Client: The target is a DUF4177 domain-containing protein from Chitinophagaceae.
Target sequence: MKYFFFVTFLLLTLNSFSQKTLSAYIEVRGNVDALGNIYLDNIIKPKKLTKADSLINYSQLTSITSLREPVKVINKLSEVGWTLVTVTHVSSDKENRPNNPFLLYYFRKEFEL
Starting antibody Fv, heavy then light, each numbered sequentially: VH: EVQLEQSGAELMKPGASVKISCKATGYTSTDYFMEWIKQRPGHSLEWIGEIKLSDGNTYYNEKVKGKVTFTADASSNTAYMQLSSLTSEDSAVYYCARDYLAIDYWGQGTTLTVSS VL: DIELTQSPATLSVTPGDSVSLSCRASQSISMFGHWYQQKSHESPRLLIKYIDILESGIPSRFSGSGSGTDFTLSINSVETEDFGVYFCQQDKIYPWTFGGGTKLDIK

Computed backbone of the complex, before any changes:
């Protein structure tokens, strides 16, 4: 009984480790309010130039980003397979206008092939 | 088991329009693309375009822009392709095919014949 | 558009022979190459996805190999049920495209 469970567990981990995956990435804008609070807002949709981009379920993502609070969004995205990769600070998005800094949150999801 | 059932063969006159249906069964998720593919007798497969069942988002081959329209009814898991201003060049077998990560299931094909 | 060129156009073999079918892409398609089989009067069937992944339910005598510019379908010991036309396909960059096909005929 014990050795059967051990062998089964080992085989499952080996199979997962050898599987090919396809990675998709999303970019979520984080805005900073006057009090310094960060709220996640819009998913920045790329052009659908590749297969990976076409696999993104934007309606699901939009329902999650509507929670706005970064930790809530990050946790909910993790529940549906989106892992936070990095957060990038952007000091200005236009040369001719003063803008408050904003953030770009990058998430990745892997699809088993 | 996923199955794609297409509407039956069509015999049409030049200048008419036709609408071909494709119903998916054995798969309840709408988070996939339905691909549409044309095959003239003795020729290769030509990709026409696709529609995402969950949101109706479409991509068309530029070669068919203005000739083809895709629609979908997510509640019945059914996709439609309409061909307009038919010519003899439109005579072919038309396949629908499911695409989640790759095109893995194909309909039986719908034969379209356009003749005067 | 990415052009896929298949060779040979026709391949005549005896059951039991081993064969390789070639697909060349006009630019790299990375891992986004796939193989289909179409028997007479039938719909295409997926054999190999993503260059070298065998689709569930496909016999192990089929295999895929190669790169994003030159990829191959191999059939080890052809059986009588394998005769038909084989197409390669890419889905890296729109529009999706298919090769011209290779007909596998009985000798």

Consultant: Every effect I report rests on how a structure prediction model scores the interface, so structures and outcomes alike are computed, not measured.

Client: Hypothetically, would heavy D55N make this binder worse at binding the target, or better?

Consultant: Worse, by a large predicted margin, so the incumbent stays. Heavy D55 sits in CDR-H2 with no steady target contact, and N55 has no reliable placement. The contacts don't explain the drop. One inference is that the lost negative charge matters near a lysine-rich surface.

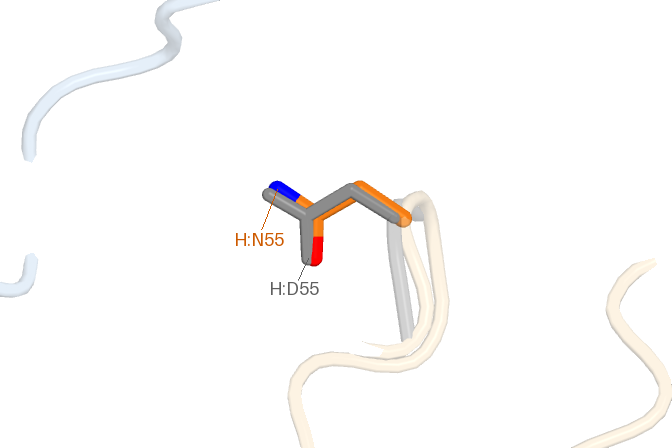
Heavy D55N laid onto the earlier design's pose, old side chain gray and new one orange, with no target residue (blue elsewhere) close enough to be drawn. Dashes in these pictures mark polar contacts in a single prediction; some don't hold up in repeat predictions, and the text doesn't count them.

Client: What does combining heavy L101D, light K49M and light I93F do to the strength of the complex?

Consultant: It weakens it, the model predicts, and the incumbent is kept. Heavy L101, in CDR-H3, packs on target L55, F111 and L113. Light K49 (framework) and light I93 (CDR-L3) only graze L113 and L49. None of the replacements is placed with confidence. An acid among greasy target residues is a plausible culprit, but the step can't separate the three.

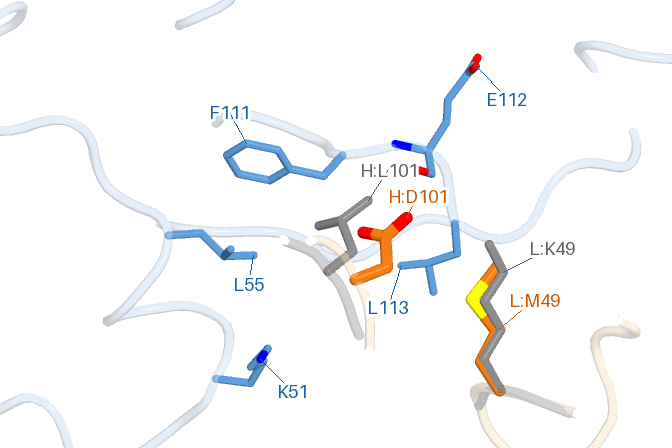
Heavy L101D and light K49M laid onto the earlier design's pose, near target K51, L55, F111, E112 and L113.

Client: Is heavy F33Y tolerated without loss of affinity?

Consultant: No, predicted affinity drops heavily, and the substitution is not carried forward. Heavy F33, in CDR-H1, packs on target S54; the model gives no dependable position for Y33. Tyrosine keeps the ring and adds a hydroxyl, so perhaps there is little room for anything larger here.

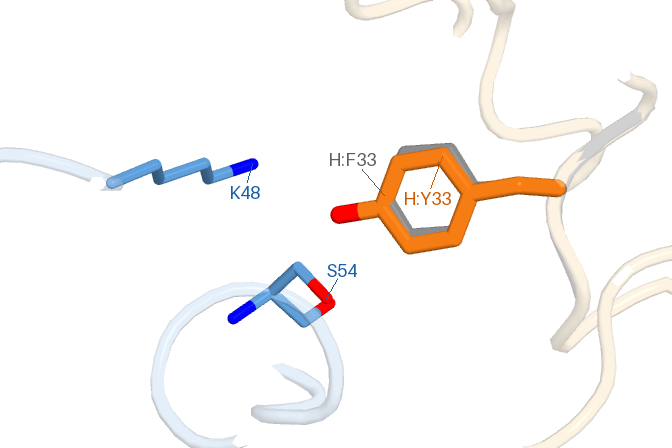
Heavy F33Y laid onto the earlier design's pose, with target K48 and S54.

Client: We would like to know, if possible, whether the heavy N57T variant should be considered a downgrade from the incumbent.

Consultant: No, it is essentially a lateral move in the prediction, and the incumbent stays. Neither N57 nor T57, in CDR-H2, makes a steady target contact. That fits a swap between two modest polar side chains having little effect.

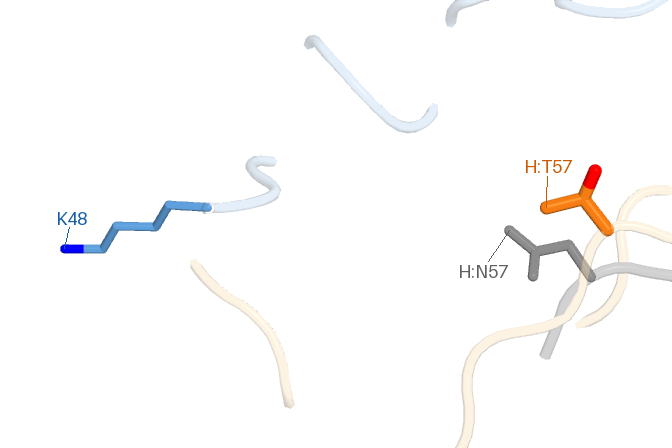
Heavy N57T, with target K48 nearby.

Client: Hypothetically, would heavy Y59F, heavy L101S and light I53S together make this binder worse at binding the target, or better?

Consultant: Much worse, according to the prediction; none of them is kept. Heavy Y59, in CDR-H2, has no steady contact to lose. Heavy L101 packs on target L55, F111 and L113, while light I53, in CDR-L2, packs on K20 and L113. The new residues can't be placed reliably. Two greasy side chains shrink to small polar serines, which may be costly, though the blame can't be divided.

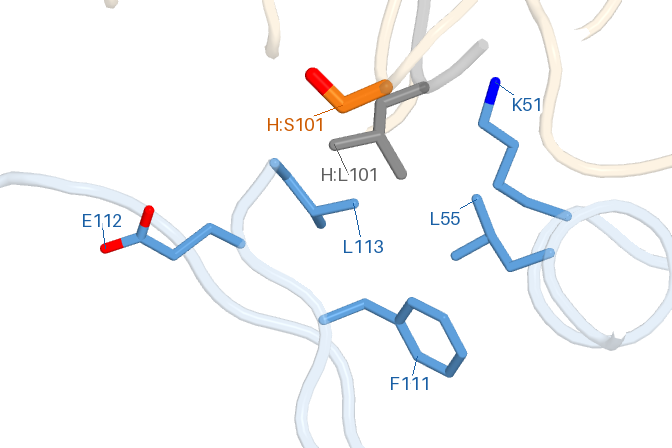
Heavy L101S, with target K51, L55, F111, E112 and L113.

Client: What do heavy Y59G, light M31Y and light I53Q do together to the strength of the complex?

Consultant: They weaken it in the prediction, and the incumbent remains. Light M31, in CDR-L1, packs on target L22 and L113, and light I53 on K20 and L113. Heavy Y59 still has no steady contact. With the variant's contacts uncertain, the likeliest inference is that polar glutamine suits this greasy patch less well than isoleucine, but no single substitution is isolated.

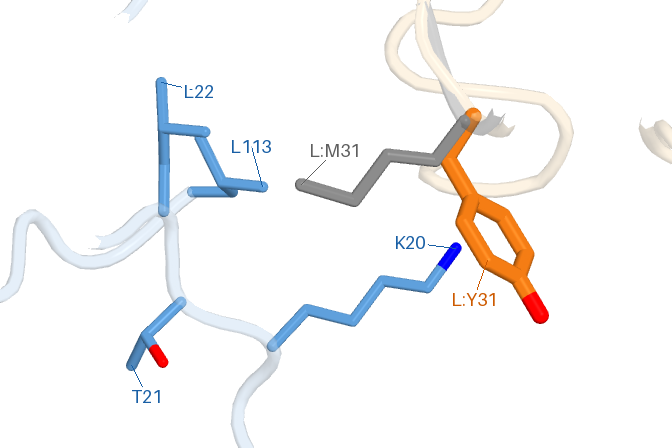
Light M31Y laid onto the earlier design's pose, near target K20, T21, L22 and L113.

Client: Is the set heavy K52Q, heavy Y59G and light I93S tolerated without loss of affinity?

Consultant: Yes, and predicted affinity even improves: all three carry forward in a new incumbent. In CDR-H2, the K52 side chain hydrogen-bonds to the backbone of target I56, whereas Q52 only brushes S54, I56 and N57. G59 lies lightly against K48, and light S93 has no steady contact. These contacts don't explain the gain. Removing a positive charge near target lysines may help, but the step doesn't isolate it.

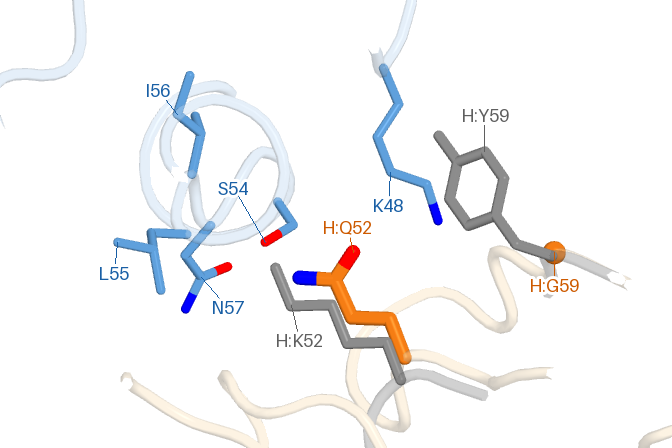
Heavy K52Q and heavy Y59G, with target K48, S54, L55, I56 and N57.

Client: We would like to know, if possible, whether the variant with heavy F33W, heavy D99W, light F32G and light D91E should be considered a downgrade from this incumbent.

Consultant: Yes, a large predicted downgrade, so it is dropped. Heavy F33 packs on target S54. Heavy D99, in CDR-H3, forms a salt bridge with K51, as does light D91 in CDR-L3. Light F32, in CDR-L1, packs on L22 and K51. No replacement has a trustworthy pose. Tryptophan can't replace D99's charge, which may contribute, but four changes are entangled.

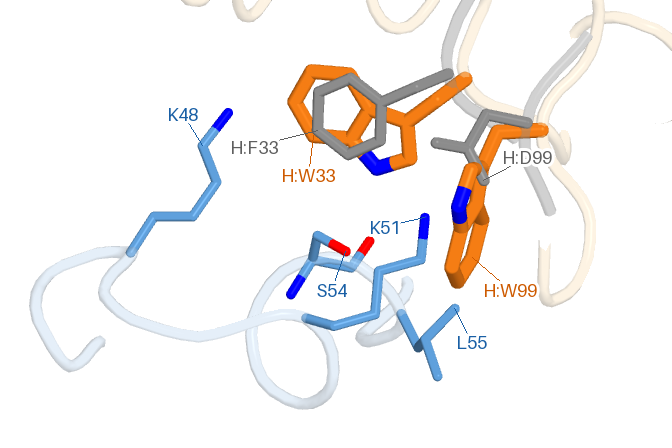
Heavy F33W and heavy D99W laid onto the earlier design's pose, near target K48, K51, S54 and L55.

Client: Hypothetically, would light K49Y make this binder worse at binding the target, or better?

Consultant: Worse, and the predicted loss is large; K49 stays. This framework lysine only skims target L113, and Y49 has no confident placement. So slight a contact hardly accounts for the size of the fall. Loss of the positive charge is a possible reason.

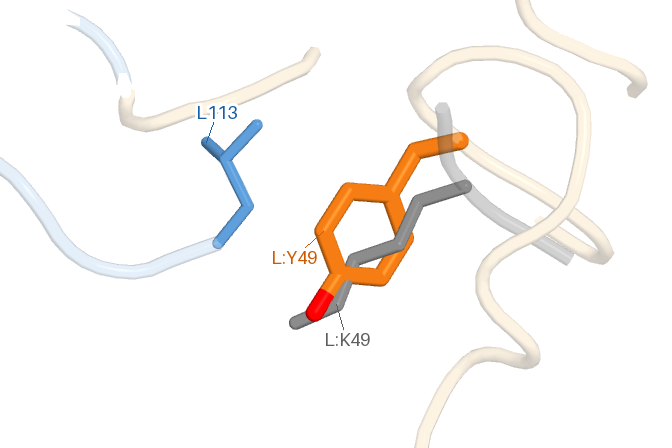
Light K49Y, with target L113.

Client: What do heavy D99Y, light Y50L and light D52Q do together to the strength of the complex?

Consultant: They weaken it severely in the prediction, and the incumbent holds. Heavy D99 pairs with target K51, and light D52, in CDR-L2, with K20. Light Y50's backbone hydrogen-bonds to K20 while its side chain packs on L113. None of these contacts can be confirmed in the variant. Losing two acids that face lysines is a reasonable inference, though the shares are unknown.

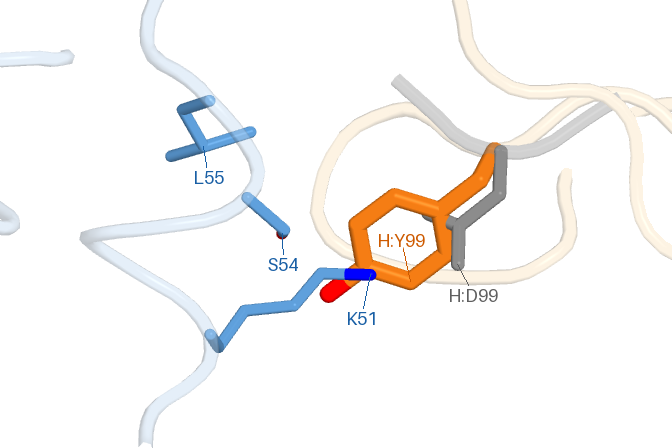
Heavy D99Y laid onto the earlier design's pose, near target K51, S54 and L55.

Client: Is the set heavy E50K, heavy D55H, light M31L and light K49F tolerated without loss of affinity?

Consultant: No, much of the affinity is predicted to be lost, and the set is discarded. In the incumbent, heavy E50, in CDR-H2, forms a salt bridge with target K48, and D55 lightly touches S59. Light M31 packs on K20, L22 and L113; light K49 grazes L113. The replacements lack a clear pose. K50 would set like charge against K48, a likely but unisolated problem.

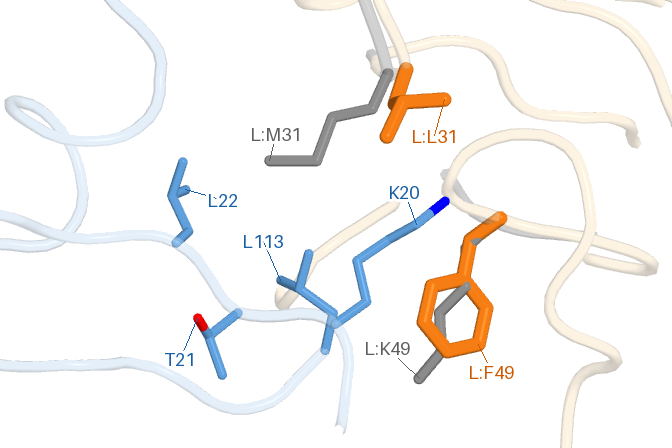
Light M31L and light K49F laid onto the earlier design's pose, near target K20, T21, L22 and L113.

Client: We would like to know, if possible, whether the heavy D55I variant should be considered a downgrade from the incumbent.

Consultant: Yes, a predicted downgrade, so D55 stays. Both D55 and I55 only lightly touch target S59, so the contacts don't separate them. As with D55N, loss of the negative charge is the simplest inference.

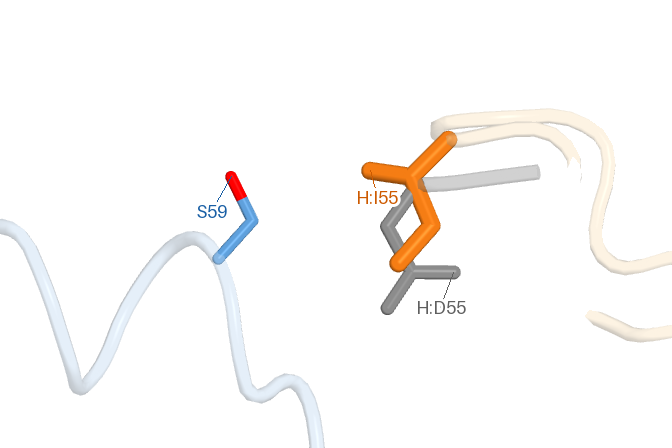
Heavy D55I, with target S59.

Client: Hypothetically, would light Y94F make this binder worse at binding the target, or better?

Consultant: Worse, the model predicts, and Y94 is retained. In CDR-L3, both tyrosine and phenylalanine pack on target K48. The ring remains and only the hydroxyl goes, so that polar group probably matters, though no listed contact shows how.

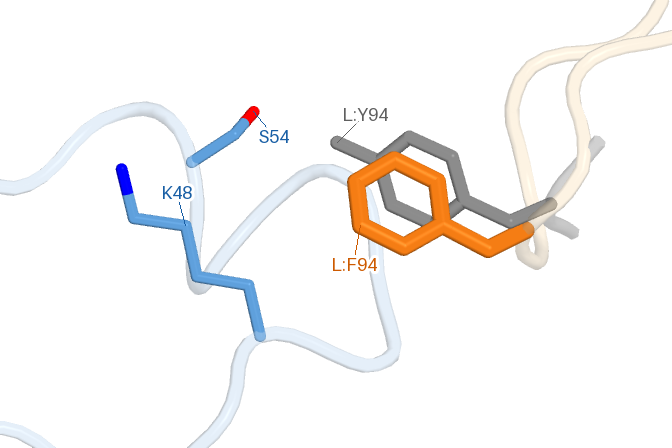
Light Y94F, with target K48 and S54.

Client: What does light D91Y do to the strength of the complex?

Consultant: It weakens it greatly, by prediction; the incumbent is unchanged. Light D91 packs on target K51 and forms a salt bridge with it. Y91 has no settled pose. A bulky, rigid ring may fit poorly where a small side chain sits.

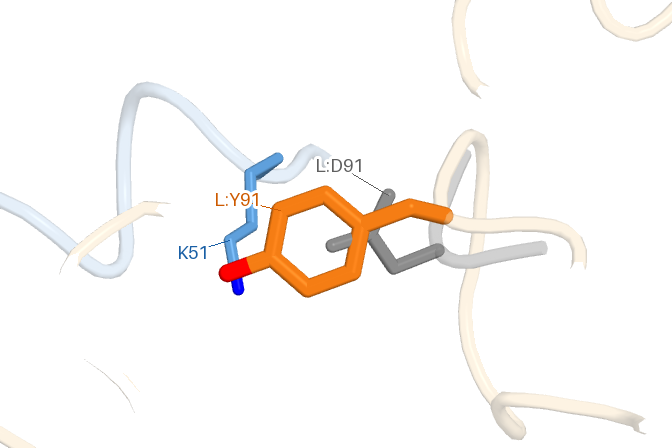
Light D91Y laid onto the earlier design's pose, near target K51.

Client: Is light M31R tolerated without loss of affinity?

Consultant: No, the predicted loss is large, and M31 stays. Methionine packs on target K20, L22 and L113, while R31 can't be placed confidently. Arginine would bring a positive charge close to K20 and into greasy surroundings, a likely reason for the fall.

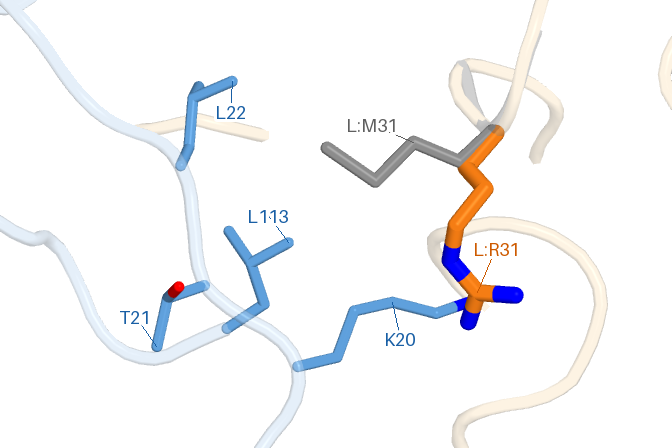
Light M31R laid onto the earlier design's pose, near target K20, T21, L22 and L113.

Client: We would like to know, if possible, whether the variant with heavy G59Y, heavy A102S, light D91M and light S93E should be considered a downgrade from the incumbent.

Consultant: No, a predicted upgrade, and all four substitutions enter the new incumbent. Heavy Y59, the starting residue restored, packs on target K48, which G59 barely reaches. Light M91 gives up the salt bridge with K51 but still packs on it. Light E93 lightly touches L49; heavy S102, in CDR-H3, like A102, has no steady contact. Elsewhere, heavy Y100 gains a backbone hydrogen bond to K51 and packing on L55, and light Y94 packs on S54. The broader packing may help, but no one substitution earns the credit.

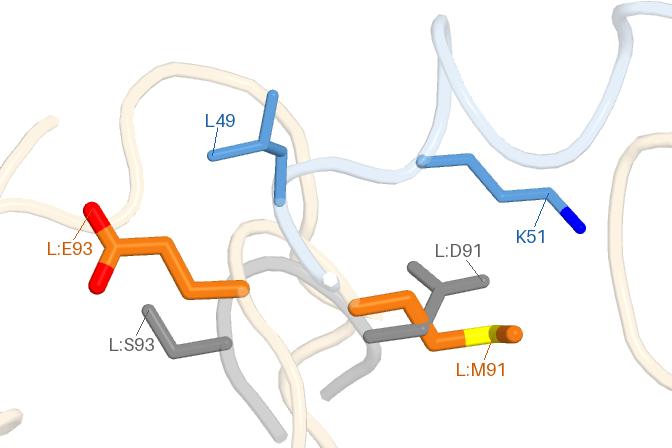
Light D91M and light S93E, with target L49 and K51.

Client: Hypothetically, would heavy L101D alone make this binder worse at binding the target, or better?

Consultant: Far worse, in the prediction, so L101 remains. Leucine packs on target L55, F111 and L113; D101 has no credible pose. Here the substitution stands alone, and a charged side chain probably suits that greasy pocket badly.

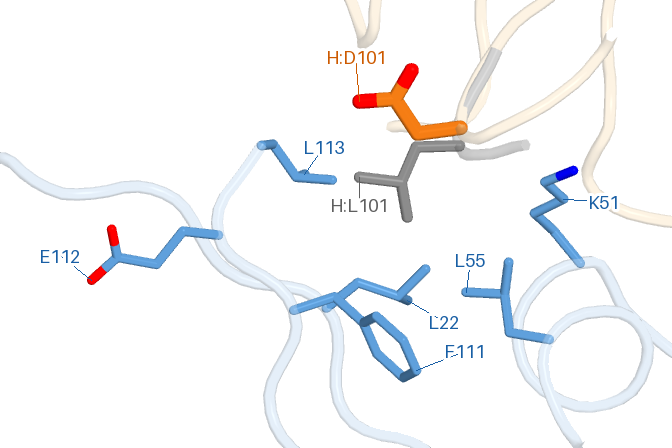
Heavy L101D laid onto the earlier design's pose, near target L22, K51, L55, F111, E112 and L113.

Client: What does heavy F33N do to the strength of the complex?

Consultant: It strengthens it, the model predicts, and N33 joins the incumbent. F33's packing on target S54 gives way to a hydrogen bond from the N33 side chain to S54's backbone. Heavy Y59 now packs on L49, and light E93 packs on K48 and forms a salt bridge with it, while light Y94 loses its packing on S54. A smaller, polar side chain plausibly suits this spot better than a large ring.

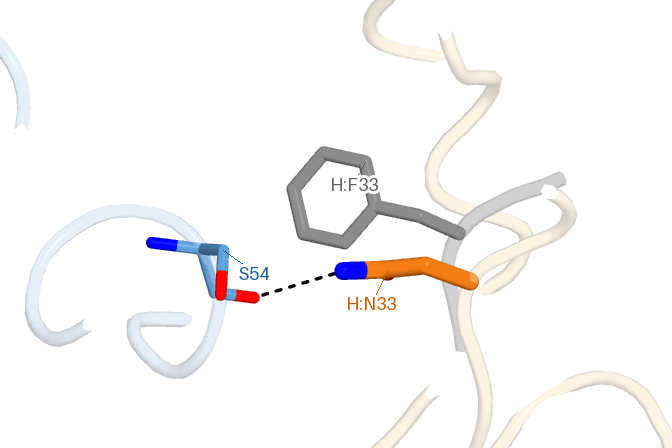
Heavy F33N, with target S54.

Client: Which design is the overall best?

Consultant: This last incumbent, predicted to be far better than the start, with a moderately confident interface. It carries heavy F33N, K52Q and A102S, and light D91M and I93E.
Final design, heavy then light: VH: EVQLEQSGAELMKPGASVKISCKATGYTSTDYNMEWIKQRPGHSLEWIGEIQLSDGNTYYNEKVKGKVTFTADASSNTAYMQLSSLTSEDSAVYYCARDYLSIDYWGQGTTLTVSS VL: DIELTQSPATLSVTPGDSVSLSCRASQSISMFGHWYQQKSHESPRLLIKYIDILESGIPSRFSGSGSGTDFTLSINSVETEDFGVYFCQQMKEYPWTFGGGTKLDIK

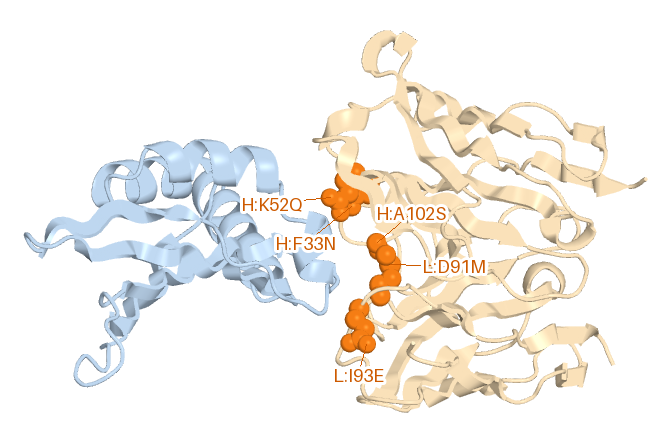
The whole final complex, target pale blue and binder pale orange, with the side chains that differ from the start as orange spheres.

Client: What does this target want from a binder?

Consultant: The predictions favor a greasy core flanked by well-placed acids. Heavy L101 should stay greasy against target L55, F111 and L113: aspartate alone fails badly. Light M31 should stay uncharged beside K20, L22 and L113, since arginine alone is costly. Light I53 probably wants to remain greasy too, though its polar replacements are tried only in combinations.

For the lysines, keep heavy D99 facing K51 and light D52 facing K20; their losses, too, are seen only in mixed steps. Light E93 pairs with K48 in the final model. Heavy D55 favors its acid, as both asparagine and isoleucine lose alone. Light 91 doesn't strictly need one: methionine sits within an improved set, while tyrosine alone fails.

At heavy 33, favor small, polar asparagine over tyrosine. Keep light Y94's hydroxyl and light K49, even though the contacts explain neither well. Heavy N57 looks tolerant of threonine. Above all, avoid charge in the greasy core and added positive charge beside the target's lysines.